User: What is the target, and where does the binder sit?

Reply: It is a bacterial BspA family leucine-rich repeat surface protein, possibly a single domain of it. The binder, a nanobody, sits on the mostly looped N-terminal region. Every structure and binding effect here is computed, not measured.

User: Here are the sequences, numbered sequentially rather than by an antibody scheme.

Target: MNLGDIDTSLITDMSYLFNSTDRKDFSGIEAWDVSNVTNMSGMFEKAKAFSQPLEKWDVSKVTSMSRMFAEAESFNQPLNNWDVSNVTNMCGMFRNATSFNQPLDSWDISNVDCMDDMFEGAKAYTYGELEN

Starting nanobody: QVQLVESGGGLVQAGGSLRLSCAASGYTSFIDVMGWYRQAPGKERELVAGIRLSDGSTYYADSVKGRFTISRDNAKNTVYLQMNSLKPEDTAVYYCAAITIAGSTYNYWGQGTQVTVSS

Folding the sequences together gives this model.
Amino acid sequence: MNLGDIDTSLITDMSYLFNSTDRKDFSGIEAWDVSNVTNMSGMFEKAKAFSQPLEKWDVSKVTSMSRMFAEAESFNQPLNNWDVSNVTNMCGMFRNATSFNQPLDSWDISNVDCMDDMFEGAKAYTYGELEN
Amino acid sequence: QVQLVESGGGLVQAGGSLRLSCAASGYTSFIDVMGWYRQAPGKERELVAGIRLSDGSTYYADSVKGRFTISRDNAKNTVYLQMNSLKPEDTAVYYCAAITIAGSTYNYWGQGTQVTVSS
């Protein structure tokens, strides 16, 4: 099934949706309307083949991204234009995301109260820890 | 998340009929396939019937072909298993199951409903 055929516009909780998936083809996910989603915790945790562009996603209502890309070993896509200003939890967000190396310097992290292990084991990451 | 609730099980004499229902709730737009498994005491769980919700294509185990019919009502997010010409060997707990976009195998399960076929 092409993921682009799914109407996501009413969904508010995408936590753990692709946790540990063996899925290889994520075509169409980039066009999802995620503008009503508030929870993306673990959404791609252990999604080993996932690396699709997400920069067009409106994440402005999301409050939790904890472990969102933890162990997403192939993920390396730009995220710098995301409005993360409502996020409070980024704990483990890129833990063991071994391919991730994108700047995040435009993120407003003033509301984030957990960043523990955010880049733990993210071996390719060169931009340094975020400071709150 | 997706929750699955079965109903319609019970006791029936051999040759009789039952209709099982499975209602899906939650984020049902992520469901690709729904199906029925059964497990008799001391046996492995086996796939009995399945239906793809997008196009209505079906699968049946050989042991139930011609006797069982799976169907869907997408407006109610519900699938049905019509079981005709029941035999004592159909006695089992019947589980509704679903495959979502995140899996290649059944990754959501109901609690099960008992079907008992007396001789």

The first candidate is Y27R+S54K+G103Q. Binder Y27 in CDR1 rests on target I11 and D13, hydrogen bonding to the D13 backbone. S54 in CDR2 and G103 in CDR3 have no steady partners. Is predicted binding impaired?

Reply: Not at all; it's enhanced, making this the incumbent, our best so far. R27 bonds to the target's S15 backbone, K54 meets target D5, and Q103 grazes target N19 to D22. Binder S104 also gains hydrogen bonds to D22. Positive charge may suit this acidic site, but no mutation can be credited alone.

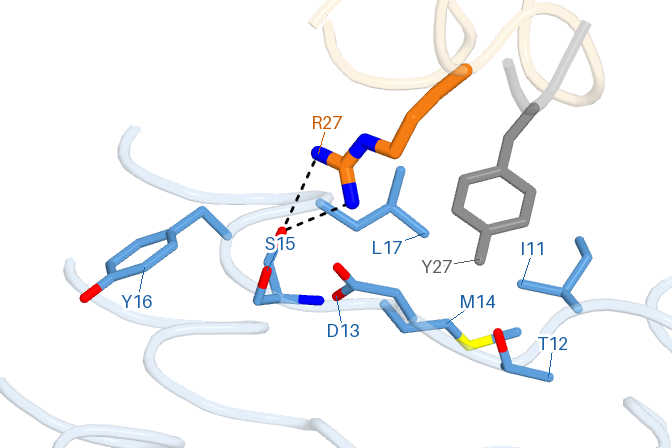
Y27R beside target I11, D13 and S15, with the old side chain gray, the new one orange and target residues blue. These views use one predicted model apiece and draw its polar contacts as dashes; a bond that most other predictions lack is treated as absent in the text.

User: Binder I101 in CDR3 nestles among target L3, I6, F18 and W32, its backbone bonding to R23. Is R27Q+I101W+Q103H tolerated without loss of affinity?

Reply: No, predicted affinity falls sharply, and no reliable pose emerges. Tryptophan may be too bulky for that hydrophobic pocket, though the other mutations could contribute.

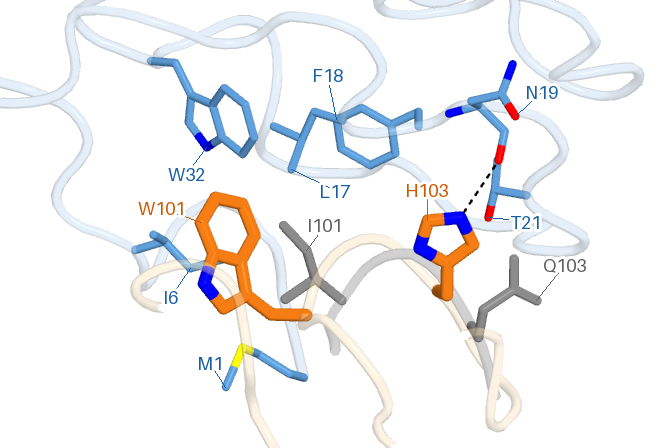
I101W and Q103H near target I6, F18, N19 and W32.

User: Binder S29 skims target I6 and I11, while K54 lies against target D5. Is binding better after S29Y+K54N, or not?

Reply: Not better; it's predicted to be about unchanged, so the incumbent stays. Y29 leans on I11 and R27 gains the target's D13 backbone, but N54 only brushes target M1. Gains and losses may cancel.

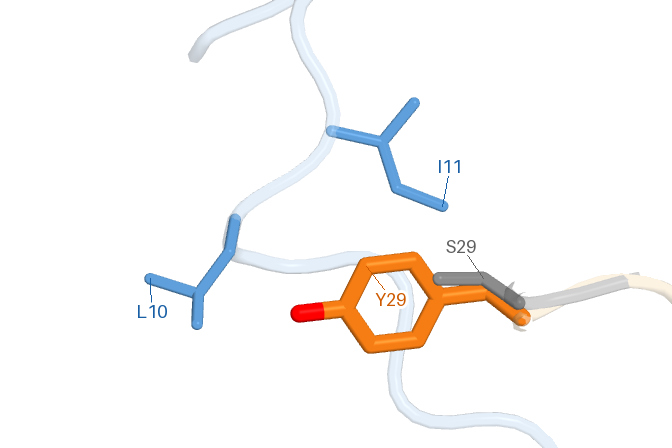
S29Y beside target L10 and I11.

User: Binder R27 holds the target's S15 backbone, and F30 sits against target I11, L17 and W32. Does R27D+F30M undermine what the incumbent does well?

Reply: Yes, severely, in the prediction. With no dependable pose I can only infer why: aspartate may repel target D13, and methionine lacks phenylalanine's flat, rigid face.

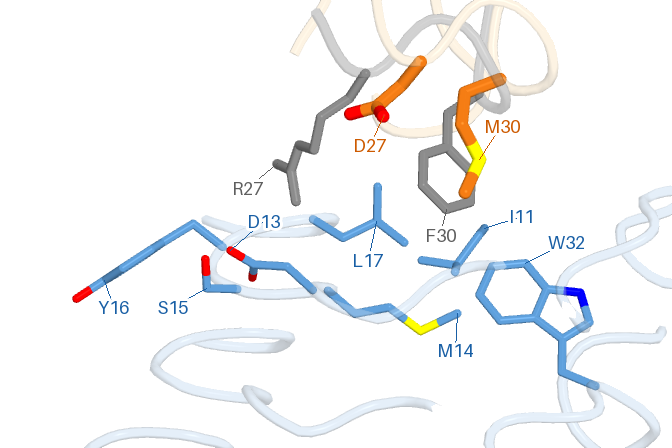
F30M and R27D near target I11, D13, L17 and W32.

User: F30W+D32G+I101E changes both of those hydrophobic residues, plus binder D32, which touches target M1. Is binding impaired?

Reply: Yes, it's predicted to be heavily impaired, and the complex is uncertain. Burying glutamate among nonpolar side chains is a plausible cost, though not an isolated one.

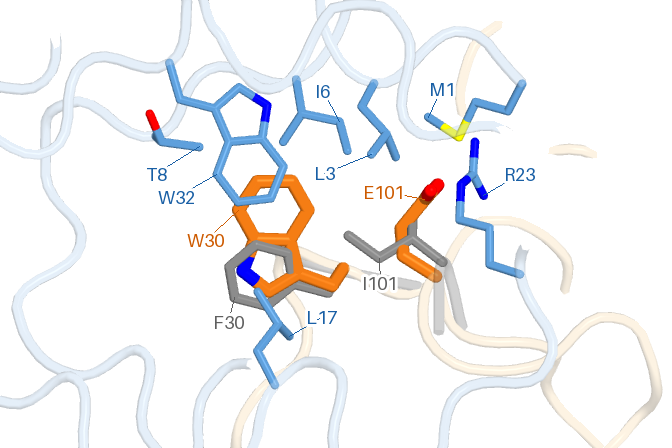
I101E and F30W, laid onto the earlier design's pose, near target L3, I6, L17 and W32.

User: Binder A102 touches target F18 and bonds through its backbone to T21. Is R27F+F30S+A102V tolerated?

Reply: No, much of the predicted affinity is lost, and the binder finds no convincing placement. Serine probably leaves the surface around target L17 and W32 uncovered, while phenylalanine lacks R27's hydrogen-bonding side chain.

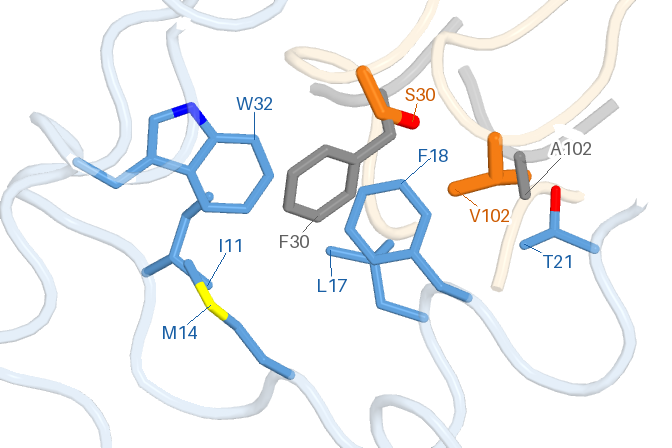
A102V and F30S near target L17, F18, T21 and W32.

User: Binder S104 bonds to target D22 through both backbone and side chain. With R27 on target S15 and S29 near I11, is binding better after R27Y+S29G+S104G?

Reply: It's predicted to be far worse, without a trustworthy pose. Tyrosine was there at the start, so I suspect the glycines, which could loosen both loops and remove the hydroxyl that holds D22.

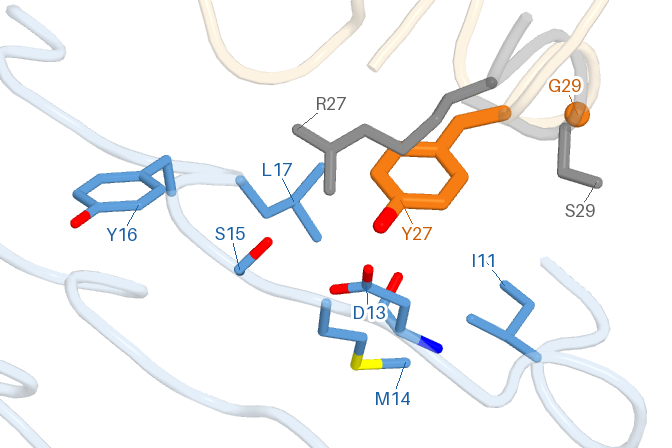
R27Y and S29G near target I11, D13 and S15.

User: R27W+A102S replaces the binder residues on target S15 and on F18 and T21. Does it undermine the incumbent?

Reply: No, it's predicted to build on it, and becomes the incumbent. W27 bonds to the target's D13 backbone and covers M14 and L17, while S102 keeps alanine's contacts. Binder F30 gains target T8, though K54 leaves D5. Extra buried surface may help, as may a small polar residue at 102.

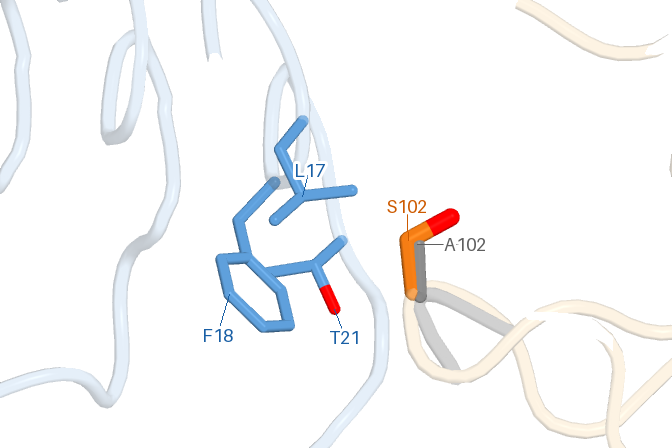
A102S beside target L17, F18 and T21.

User: Binder I101 now touches target M1 as well as its pocket, and S102 rests on F18 and T21. Is binding impaired by I101L+S102Q?

Reply: Yes, greatly, by the prediction, which settles on no clear pose. Leucine branches differently from isoleucine and glutamine is longer than serine, so either could spoil a close fit.

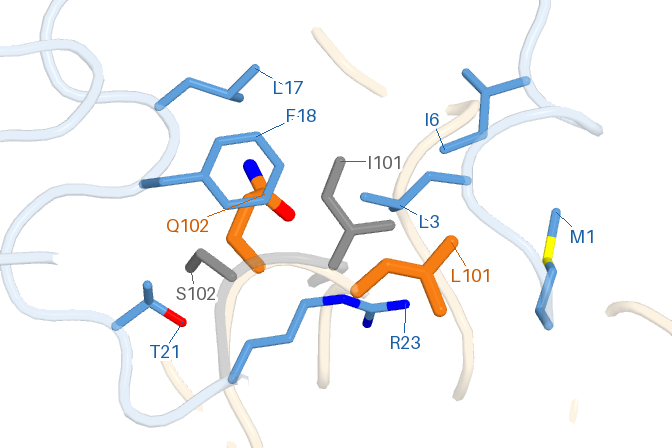
I101L and S102Q near target L3, I6, F18 and T21.

User: Binder W27 spans target D13, M14 and L17, and S29 lightly brushes I6, D7 and I11. Is W27R+S29V tolerated without loss of affinity?

Reply: Yes, and predicted affinity even improves, giving a new incumbent. R27 forms a salt bridge with target D13 and bonds to the D13 and S15 backbones. V29 settles against I6 and I11. Charge pairing and a compact hydrophobic contact probably both help.

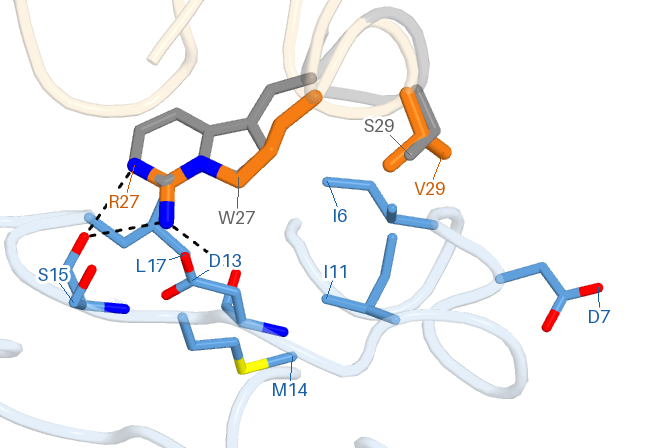
W27R and S29V near target I6, I11, D13 and S15.

User: R27Y+I101V changes the binder's salt-bridging arginine and its pocket isoleucine. Is binding better, or not?

Reply: Not better. It's predicted to be worse. Y27 touches target I11 and D13, hydrogen bonding to T12 and the D13 backbone, but cannot form a salt bridge. V101 stays in the pocket yet misses target W32, probably because it is shorter. Binder V29 loses target I11, and Q103 loses a bond to the target's S20 backbone.

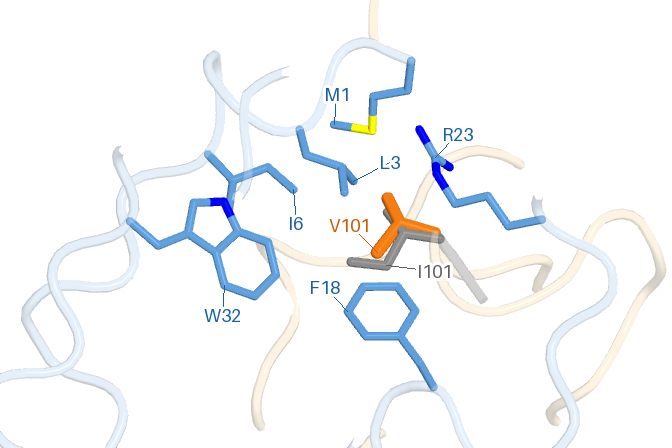
I101V among target L3, I6, F18 and W32.

User: Binder F30 covers target I6, T8, L17 and W32. S102 bonds to the target at T21 and the D22 backbone, and S104 also holds D22. Does F30Y+S102L+S104Y undermine the incumbent?

Reply: Yes, predicted binding drops steeply. Y30 keeps most of its partners and L102 adds target L17, but the D22 bonds vanish as Y104 lies on target R23. The binder's V29 loses I11, I101 loses W32 and Q103 loses S20. Larger side chains may be displacing CDR3.

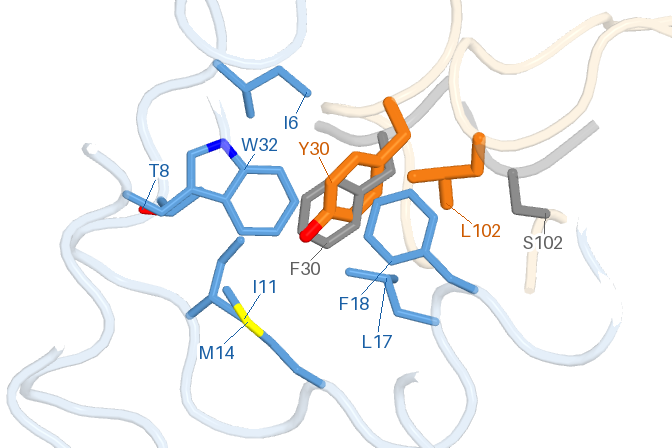
F30Y and S102L near target I6, L17, F18 and W32.

User: I101G+S102G+S104N alters the CDR3 residues that fill the target's pocket and hold T21 and D22. Is binding impaired?

Reply: Yes, it's computed to be far weaker, with no credible pose. Adjacent glycines would likely empty the pocket and make the loop floppy.

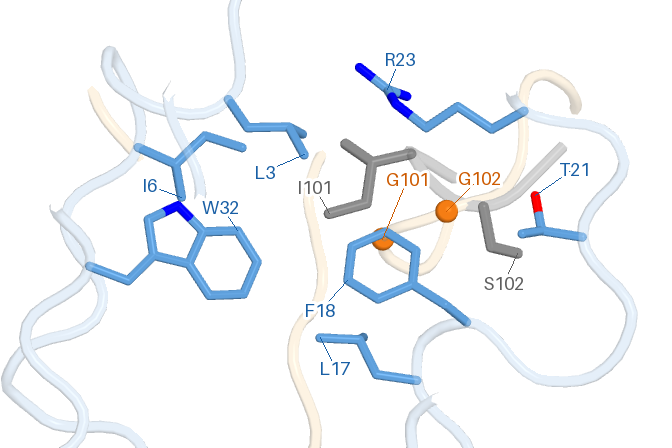
I101G and S102G near target I6, F18, T21 and W32.

User: Binder R27 engages target D13 and S15, and S104 engages D22. Is R27S+S104H tolerated?

Reply: No, the predicted loss of affinity is large. S27 has no lasting partner, probably being too short. H104 still touches and bonds to D22, but its backbone bond is gone.

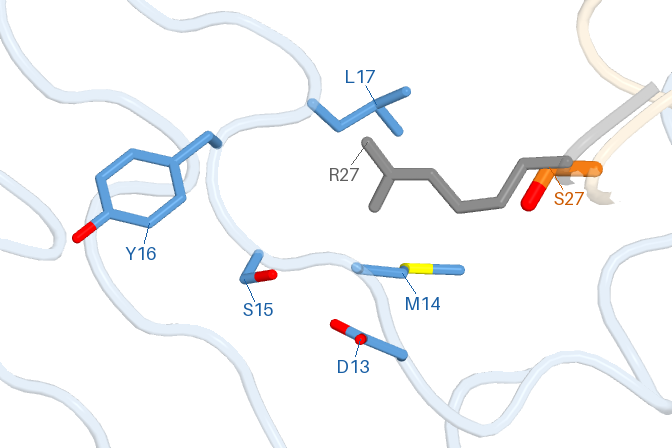
R27S beside target D13, M14 and S15.

User: R27P+F30L+S102R replaces the binder residues facing target D13, W32 and F18 respectively. Is binding better afterwards?

Reply: No, it's predicted to be much worse. P27 makes no steady contact, L30 reaches only target I11, and binder V29 loses I11. R102 adds bonds to the target's Y16 and L17 backbones, which apparently cannot offset the weakened CDR1.

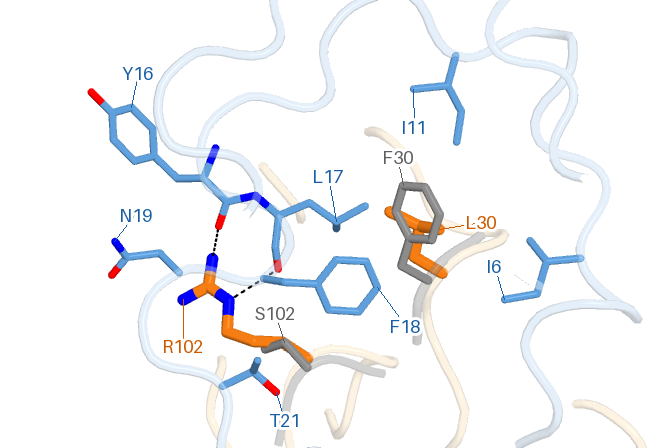
S102R and F30L near target I11, Y16, L17 and F18.

User: Which design is best overall?

Reply: The incumbent, which is the start plus Y27R+S29V+S54K+A102S+G103Q. It is predicted to bind far better than the start, with a confidently modelled interface.

Final nanobody: QVQLVESGGGLVQAGGSLRLSCAASGRTVFIDVMGWYRQAPGKERELVAGIRLKDGSTYYADSVKGRFTISRDNAKNTVYLQMNSLKPEDTAVYYCAAITISQSTYNYWGQGTQVTVSS

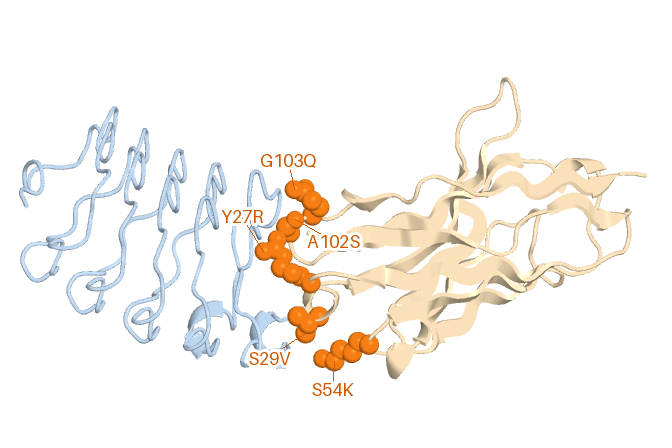
The whole final complex, with the target pale blue, the binder pale orange and side chains that differ from the start as orange spheres.

User: What does this target want from a binder?

Reply: The predictions favor a hydrophobic center with polar edges. Binder I101 fills the pocket of target L3, I6, F18 and W32, F30 lays an aromatic ring against L17 and W32, and compact V29 covers I6 and I11.

Around them, the predictions favor long, positive side chains facing the target's aspartates: R27 at D13 and, less certainly, K54 in a salt bridge with D5. Tryptophan also appears workable at 27. Small serines at binder 102 and 104, with Q103 between them, suit hydrogen bonding along target S20 to D22.

Mutations always came in groups, so individual blame is tentative. Still, every candidate replacing F30, I101 or S104 fares worse. The predictions argue for keeping those, and for avoiding bulk at 102, short or acidic residues at 27, and new glycines in the contact loops.